User: A lysine on one strand of my target touches three antibody residues at once. The target is a polymerase nucleotidyl transferase domain-containing protein from a Candidatus Woesearchaeota archaeon.

Target sequence: MEHKLYIYEIVLNLLKAENHLRKIAKDLKINHMTIKRALDALVKENVLDVKEQGRNNIFTIKKTLEAQSIVLMAEAYKLMRLLKRHPELKQSISELKKLPTDLIVMFGSYAKGSETKDSDIDIFIETKDKKIREKAKLHSKFSIKIGDYEKENLLIKEIEKNHIILKGVESFYEKNNFFG

Starting antibody Fv: VH: DVQLQESGPSLVKPSQTLSLTCSVTGDSITSGKLSWIRKFPGNRLEYMGYVAPGGPSYYNPSLKSRISITRDTSKNQYYLDLNSVTTEDTATYYCANRDLDYWGQGTLVTVSA VL: DIVLTQSPATLSVTPGNSVSLSCRASQSVFDDLHWYQQKSHESPRLLIKFITESLSGIPSRFSGSGSGTDFTLSINSVETEDFGMYFCQQSLLDHQTFGGGTKLEIK

Backbone model:
């Protein structure tokens, strides 16, 4: 793991749930002191809040502009990780991003990191234009879903849990209302 | 020019394992998922699950503890095993391709003492 | 589970008349809604995928419409070969479900 990217891994861990130092270090398999320094810096930068609970300090992502900025960068970092694992998808993802739509999200096994060579590549595109489905068939393994961002829809709930945003990170966070 | 055909026993006793084979002939469709679906008396259809060529299987949660879907790509054959059957598992069993646009003829399996 | 409720359960029609079959989902399935025909002693046949996309070889008298939770299969000028069962199916996620079906029969 590249040393300078620990900040994004920590932010991504805390996006799933609040957490404490020992658990974060275990989840990321990174030295406790390295994690502590990063958490302390993020608290100082007004990105994280900390509260004591028993013998642990519990960290949460704040609703500040600084936190929003770091979260957008952490989401973009997820795409970078994907392209390092799957450089063969570069061209097809580049072409997807040219579609006249505001939000394009990868979900399913590729977003979870559990994909095999035969897994479908699940793509959600927010659009009312059904013609986009045909235009989005840019890779033989793409499985295209189209629809509106409906928070109660089971697909949207799955996407909010596990996703790689290909286009529209700010739009995604406006629609999921994470920052209010 | 693609054909799917189910084969296996037509009668299975309660508590035993129902085992079926889906044989695929013609142009290969095995690059995608292969699904099993069953139709109960009274015309209710149930999606049972799939196996992907090199990937994980998916199983209907109502069957998860009892079902196994596997394949042998060298033979273009796919297998359904349903353990611990009861009379409520009496149904016509179909295999179908990824998009469910090619179906086998179906095989009726009766579970009775 | 996403429940698909089809209505009516049975539809009696004189050949030449047009009919509409309803499928209602318990929650939005976006456009991942498909229609099948099954005649006696036959396997299901996919007619329409993604609400409106007819498969090759499907007569033009079959058409689909709807969105989100409310979907319709229309048969314009029913022919005697059209009698049988019709099912809707959703594929939003891996846990796919079918409607209970509508039986189309001669009046």
């Amino acid at each position: 793991m590249e040393h300078k990217l620990y900040i994004y891994e920590i932010v991504l861990n805390l996006l799933k749930a609040e957490n404490h130092l020992r658990k974060i270090a275990k989840d990321l398999k990174i030295n406790h002191m390295t994690i502590k320094r990063a958490l302390d810096a993020l608290v100082k930068e007004n990105v994280l809040d900390v509260k004591e609970q028993g013998r642990n300090n519990i960290f949460t992502i704040k609703k500040t502009l600084e936190a929003q900025s770091i979260v957008l960068m952490a989401e973009a970092y997820k795409l970078m990780r994907l392209l390092k694992r799957h450089p063969e998808l570069k061209q097809s993802i580049s072409e997807l991003k040219k579609l006249p739509t505001d939000l394009i999200v990868m979900f399913g096994s590729y977003a979870k990191g559990s994909e095999t060579k035969d897994s479908d590549i699940d793509i959600f595109i927010e659009t009312k234009d059904k013609k986009i489905r045909e235009k989005a068939k840019l890779h033989s393994k793409f499985s295209i879903k189209i629809g509106d961002y409906e928070k109660e829809n089971l697909l949207i709930k799955e996407i909010e849990k596990n996703h790689i945003i290909l286009k529209g990170v700010e739009s995604f966070y406006e629609k999921n209302n994470f920052f209010g | 020019d693609v054909q799917l055909q189910e084969s296996g026993p037509s009668l299975v006793k309660p508590s035993q394992t129902l085992s079926l084979t889906c044989s695929v002939t013609g142009d290969s469709i095995t690059s995608g998922k292969l699904s099993w679906i069953r139709k109960f008396p009274g015309n209710r259809l149930e999606y049972m699950g799939y196996v992907a060529p090199g990937g994980p299987s998916y199983y209907n949660p109502s069957l998860k503890s009892r079902i196994s879907i596997t394949r042998d790509t060298s033979k273009n054959q796919y297998y359904l095993d349903l353990n611990s059957v009861t009379t409520e598992d009496t149904a016509t069993y179909y295999c179908a391709n990824r998009d469910l646009d090619y179906w086998g003829q179906g095989t009726l399996v009766t579970v009775s003492a | 589970d996403i429940v698909l409720t089809q209505s009516p359960a049975t539809l009696s029609v004189t050949p030449g008349n047009s009919v509409s079959l309803s499928c209602r989902a318990s929650q939005s399935v976006f456009d991942d809604l498909h229609w099948y025909q099954q005649k006696s002693h036959e396997s299901p046949r996919l007619l329409i995928k993604f609400i409106t996309e007819s498969l090759s070889g499907i007569p033009s008298r079959f058409s689909g419409s709807g969105s989100g939770t409310d979907f319709t299969l229309s048969i314009n000028s029913v022919e005697t070969e059209d009698f049988g069962m019709y099912f809707c199916q959703q594929s939003l996620l891996d846990h796919q479900t079918f409607g209970g079906g509508t039986k189309l029969e001669i009046k």

How is that lysine held?

Expert: All structures and binding changes here come from computation, not observation. Numbering is sequential along each chain; antibody residues are marked heavy or light, and the rest are the target's.

Lys145 forms a salt bridge with light Asp32 and hydrogen bonds with the backbones of light Ser91 and Leu92. Nearby, light Phe30 lies against Phe124, Leu155 and Ile156, while heavy Lys33 pairs with Asp120.

User: What do light Leu92Phe and Leu93Ile do together?

Expert: Predicted affinity is much lower. In CDR-L3, light Leu92 rests on Leu155, and light Leu93 on Leu154 and Leu155. The mutant has no reliable modelled placement. A ring or an earlier branch may fit this greasy surface poorly, but neither replacement is tested alone. The starting design remains the parent.

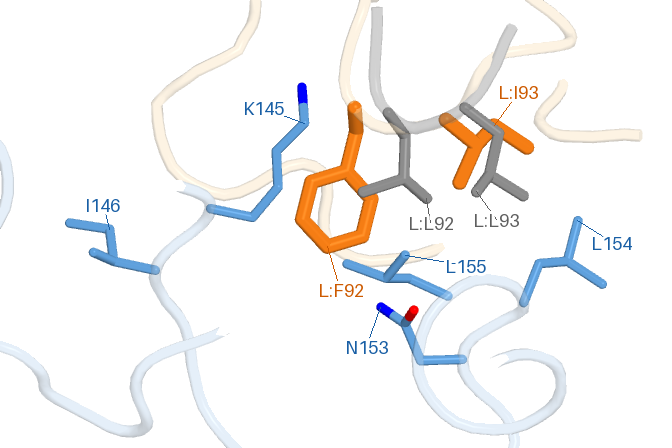
Light Leu92Phe and Leu93Ile near Lys145, Leu154 and Leu155, with old side chains gray, new ones orange and target residues blue. The close-ups each come from a single predicted structure, whose polar contacts are dashed; only those that persist from model to model count as bonds in the text.

User: And light Ser28Gln?

Expert: It comes out far behind in the prediction. This CDR-L1 serine hydrogen bonds to Glu150 and, through its backbone, to Asn153. Glutamine keeps only the backbone bond, and light Phe30 also loses touch with Glu150. In this setting the longer side chain seems to sit badly against the target loop.

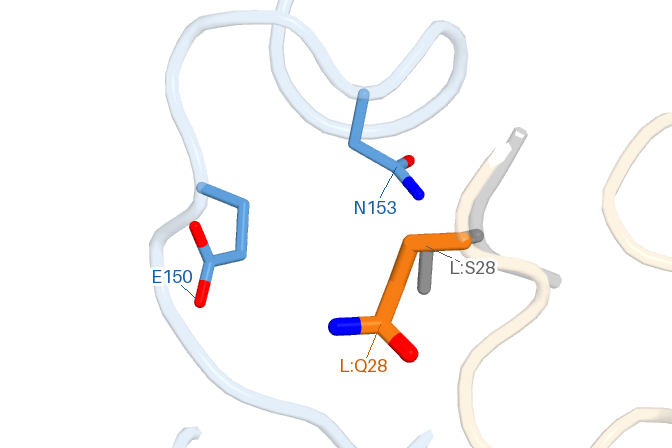
Light Ser28Gln beside Glu150 and Asn153.

User: How about heavy Gly54Arg with light Val29Ile?

Expert: Predicted binding is improved, and this mutant becomes the parent. The CDR-H2 glycine only grazes Thr116 and Asp118, whereas arginine lies against Asp118, adding a salt bridge and a backbone hydrogen bond. Heavy Gly55 gains a backbone bond to Thr116, though light Leu93 leaves Leu155. Light residue 29 just brushes Asn153 either way. A positive charge facing an acidic loop is the likelier cause, but the two replacements are not separated.

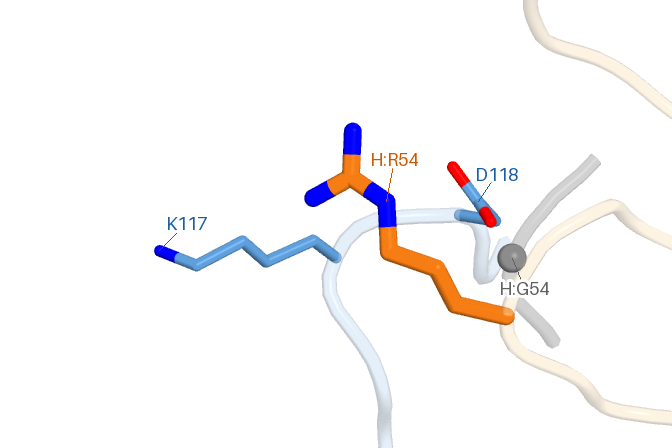
Heavy Gly54Arg beside Lys117 and Asp118.

User: What follows from heavy Gly55Ile plus light Asp31Ser?

Expert: The pair is inferior by the score. Light Asp31, in CDR-L1, pairs with Lys130 and Arg133 and touches Ile146; serine offers only a hydrogen bond to Arg133. Heavy Ile55 trades the backbone bond to Thr116 for packing on Thr116 and Ser119, and heavy Arg54 loses its backbone bond to Asp118. New links from light Glu53 to Arg133 and light Gly66 to Lys130 apparently do not compensate.

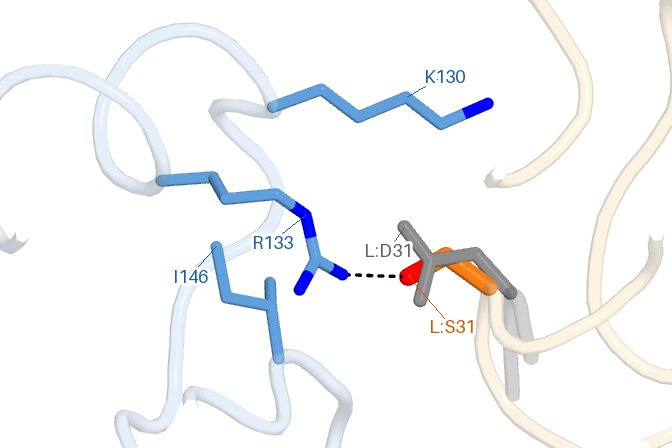
Light Asp31Ser with Lys130, Arg133 and Ile146.

User: What does light Ser28Gln do in the parent carrying heavy Arg54?

Expert: It is predicted to impair binding severely. Here the serine hydrogen bonds to both Glu150 and Asn153, besides its backbone bond. The glutamine mutant cannot be placed with confidence, so disruption of that network is only an inference.

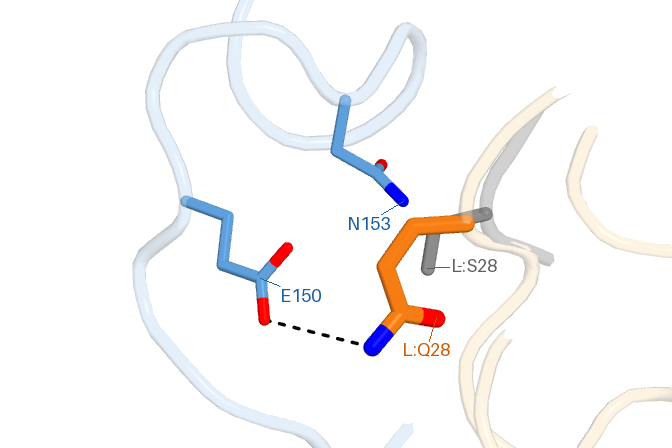
Light Ser28Gln near Glu150 and Asn153.

User: Suppose heavy Pro56Asp is combined with light Phe30Met.

Expert: Predicted binding is reduced. Methionine keeps the hydrophobic partners of the CDR-L1 phenylalanine but loses Asp148 and Glu150, perhaps because it covers less surface than a ring. Heavy Pro56 hardly reaches the target; aspartate there bonds to Thr116 but brings negative charge close to Asp118. The heavy Arg54 salt bridge and heavy Gly55 backbone bond both disappear. Either replacement could be responsible.

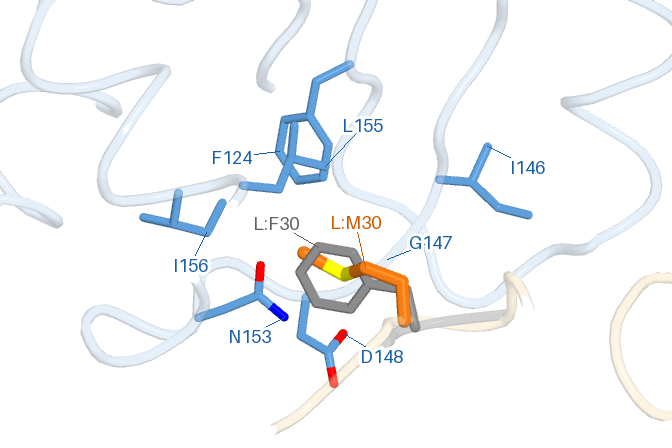
Light Phe30Met among Phe124, Asp148, Leu155 and Ile156.

User: What about light His95Thr?

Expert: Predicted binding is essentially unchanged. Neither side chain at this CDR-L3 position makes lasting contact with the target, which probably explains it. The parent keeps histidine.

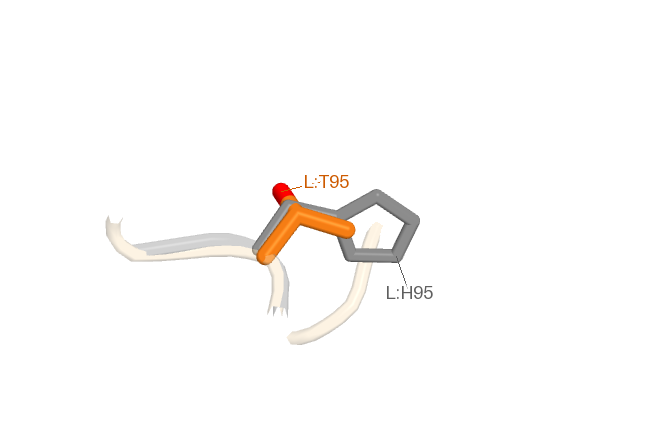
Light His95Thr, with no target residue near enough to draw.

User: And heavy Pro53Arg with heavy Arg54Tyr?

Expert: This mutant comes out behind in the prediction. Heavy Pro53 packs against Asp118, where the new arginine makes only a backbone bond. Heavy Tyr54 lies on Lys117 and Asp118 and bonds through its backbone to Thr116 and Asp118, but cannot form a salt bridge. Light Leu93 regains Leu155, while heavy Gly55 loses its bond. Moving the charge one position seems not to preserve the pairing.

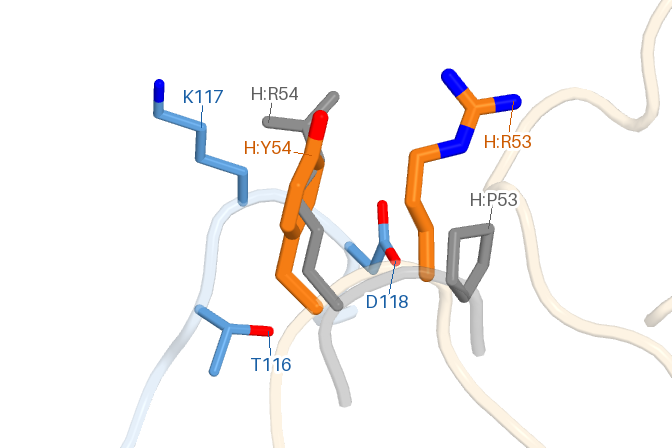
Heavy Pro53Arg and Arg54Tyr beside Thr116, Lys117 and Asp118.

User: How do heavy Arg54Asn and light Leu93Ser fare?

Expert: They are far inferior by the score, and no dependable complex emerges. Asparagine removes the charge facing Asp118, and serine removes the hydrophobic side chain on Leu154. Either loss might matter.

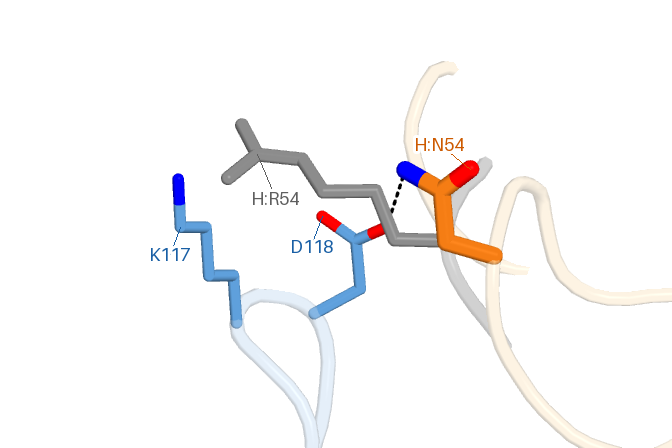
Heavy Arg54Asn near Lys117 and Asp118.

User: What happens with light Ser28Leu?

Expert: Predicted affinity falls sharply, and the antibody's position becomes uncertain. A leucine side chain cannot reproduce serine's hydrogen bonds to Glu150 and Asn153, so it plausibly suits this polar loop poorly.

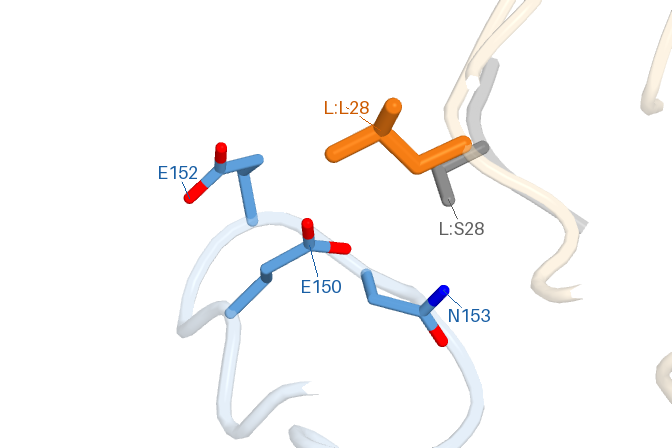
Light Ser28Leu beside Glu150, Glu152 and Asn153.

User: And light Asp31Glu together with light His95Pro?

Expert: The combination is predicted to impair binding. Glutamate keeps both salt bridges but rests on Lys130 instead of Ile146, and light Pro95 stays clear of the target. Light Phe30 gains Ile146, light Asp32 gains Arg133 and light Leu93 gains Leu155. However, heavy Gly55 and light Leu92 lose their backbone bonds, and light Ile2 leaves Leu154. These mixed changes give no clear explanation, and proline might also reshape CDR-L3.

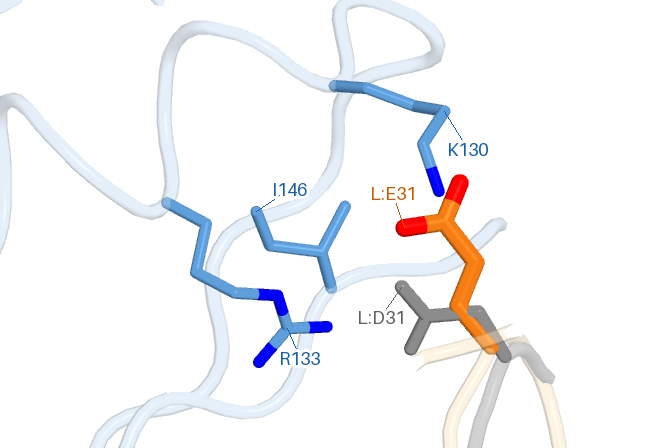
Light Asp31Glu with Lys130, Arg133 and Ile146.

User: What of light Ser28Thr and Leu92Thr?

Expert: Predicted binding is greatly reduced, with no trustworthy structure to inspect. Threonine keeps a hydroxyl at light 28 but adds a branch that may hinder bonding to Glu150 and Asn153. At light 92 it offers Leu155 less hydrophobic surface than leucine does. Their effects cannot be told apart.

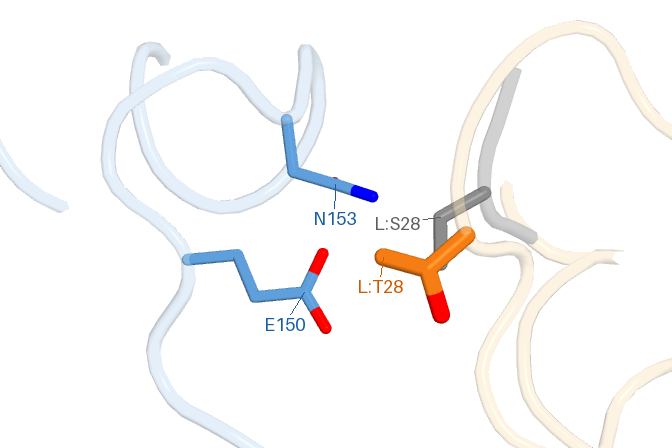
Light Ser28Thr near Glu150 and Asn153.

User: How about light Asp31Gln with light Phe50Gln?

Expert: Predicted affinity is higher, so both pass into the new parent. Light Gln31 gives up the salt bridges, but lies along Arg133 and Ile146 and hydrogen bonds to the Ile146 backbone. In CDR-L2, light Gln50 hydrogen bonds to Arg133, which phenylalanine merely leans on. Light Gln27 gains bonds to Asn153 and the Leu154 backbone.

Meanwhile, heavy Lys33 loses Asp120, and heavy Arg54 exchanges its packing and backbone bond at Asp118 for packing on Thr116. Well-placed amides may outweigh the lost charge pairs, though neither replacement earns the credit alone.

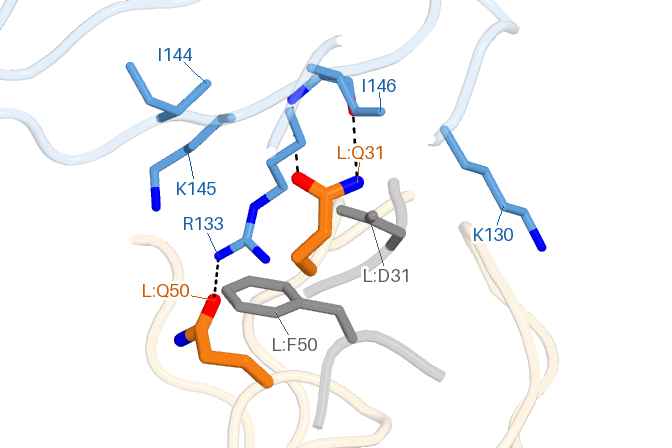
Light Asp31Gln and Phe50Gln near Lys130, Arg133 and Ile146.

User: And light Ser28Gln in this parent?

Expert: It comes out ahead in the prediction and is carried forward. Serine here makes only its backbone bond to Asn153. Glutamine keeps that and adds hydrogen bonds to Glu150 and the Asp148 backbone. Light Phe30 gains contact with Lys145 and Ile156, although light Glu53 loses a salt bridge to Arg133.

The same replacement is strongly disfavored in the earlier parents, where the serine side chain already bonds to the target. The glutamines at light 31 and 50 probably shift the interface enough for a longer side chain to fit.

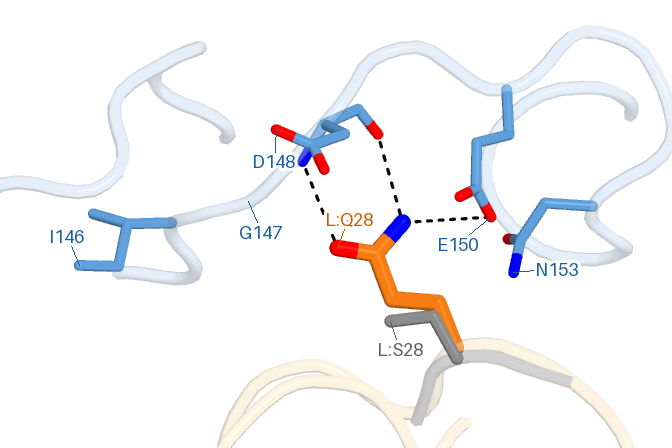
Light Ser28Gln beside Asp148, Glu150 and Asn153.

User: Which design is best overall?

Expert: This last mutant, carrying heavy Gly54Arg and light Ser28Gln, Val29Ile, Asp31Gln and Phe50Gln. It is far superior to the starting design by the score, and its interface is modelled with confidence.

Final sequence: VH: DVQLQESGPSLVKPSQTLSLTCSVTGDSITSGKLSWIRKFPGNRLEYMGYVAPRGPSYYNPSLKSRISITRDTSKNQYYLDLNSVTTEDTATYYCANRDLDYWGQGTLVTVSA VL: DIVLTQSPATLSVTPGNSVSLSCRASQQIFQDLHWYQQKSHESPRLLIKQITESLSGIPSRFSGSGSGTDFTLSINSVETEDFGMYFCQQSLLDHQTFGGGTKLEIK

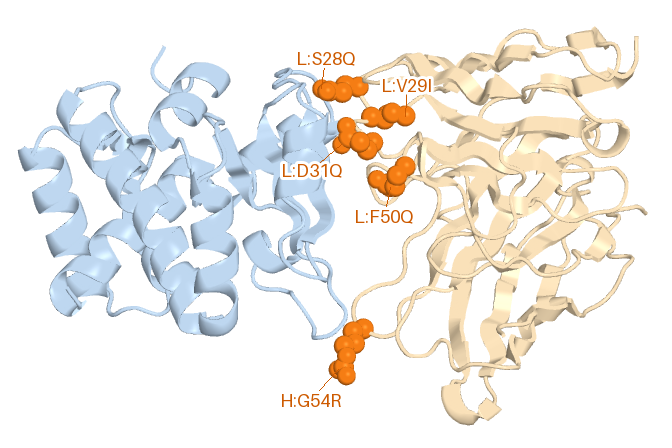
The whole final complex, with the target pale blue, the antibody pale orange and side chains that differ from the start as orange spheres.

User: So what does this target want from a binder?

Expert: The predictions favor a hydrophobic center ringed by polar contacts, mostly from the light chain. Light Phe30 covers Phe124, Leu155 and Ile156, while light Ile2, Leu92 and Leu93 cover Leu154 and Leu155. Light Asp32 supplies a negative charge for Lys145. Glutamines at light 31 and 50 suit Ile146 and Arg133, and those at light 27 and 28 suit the stretch from Asp148 to Leu154. On the heavy chain, Arg54 sits at Thr116 and Arg98 pairs with Asp120.

The predictions argue against leucine at light 28, and against glutamine there without light Gln31 and Gln50. With less certainty, since those replacements come in pairs, they also disfavor losing the light Phe30 ring, changing the CDR-L3 leucines, removing heavy Arg54 or placing an acidic side chain beside Asp118.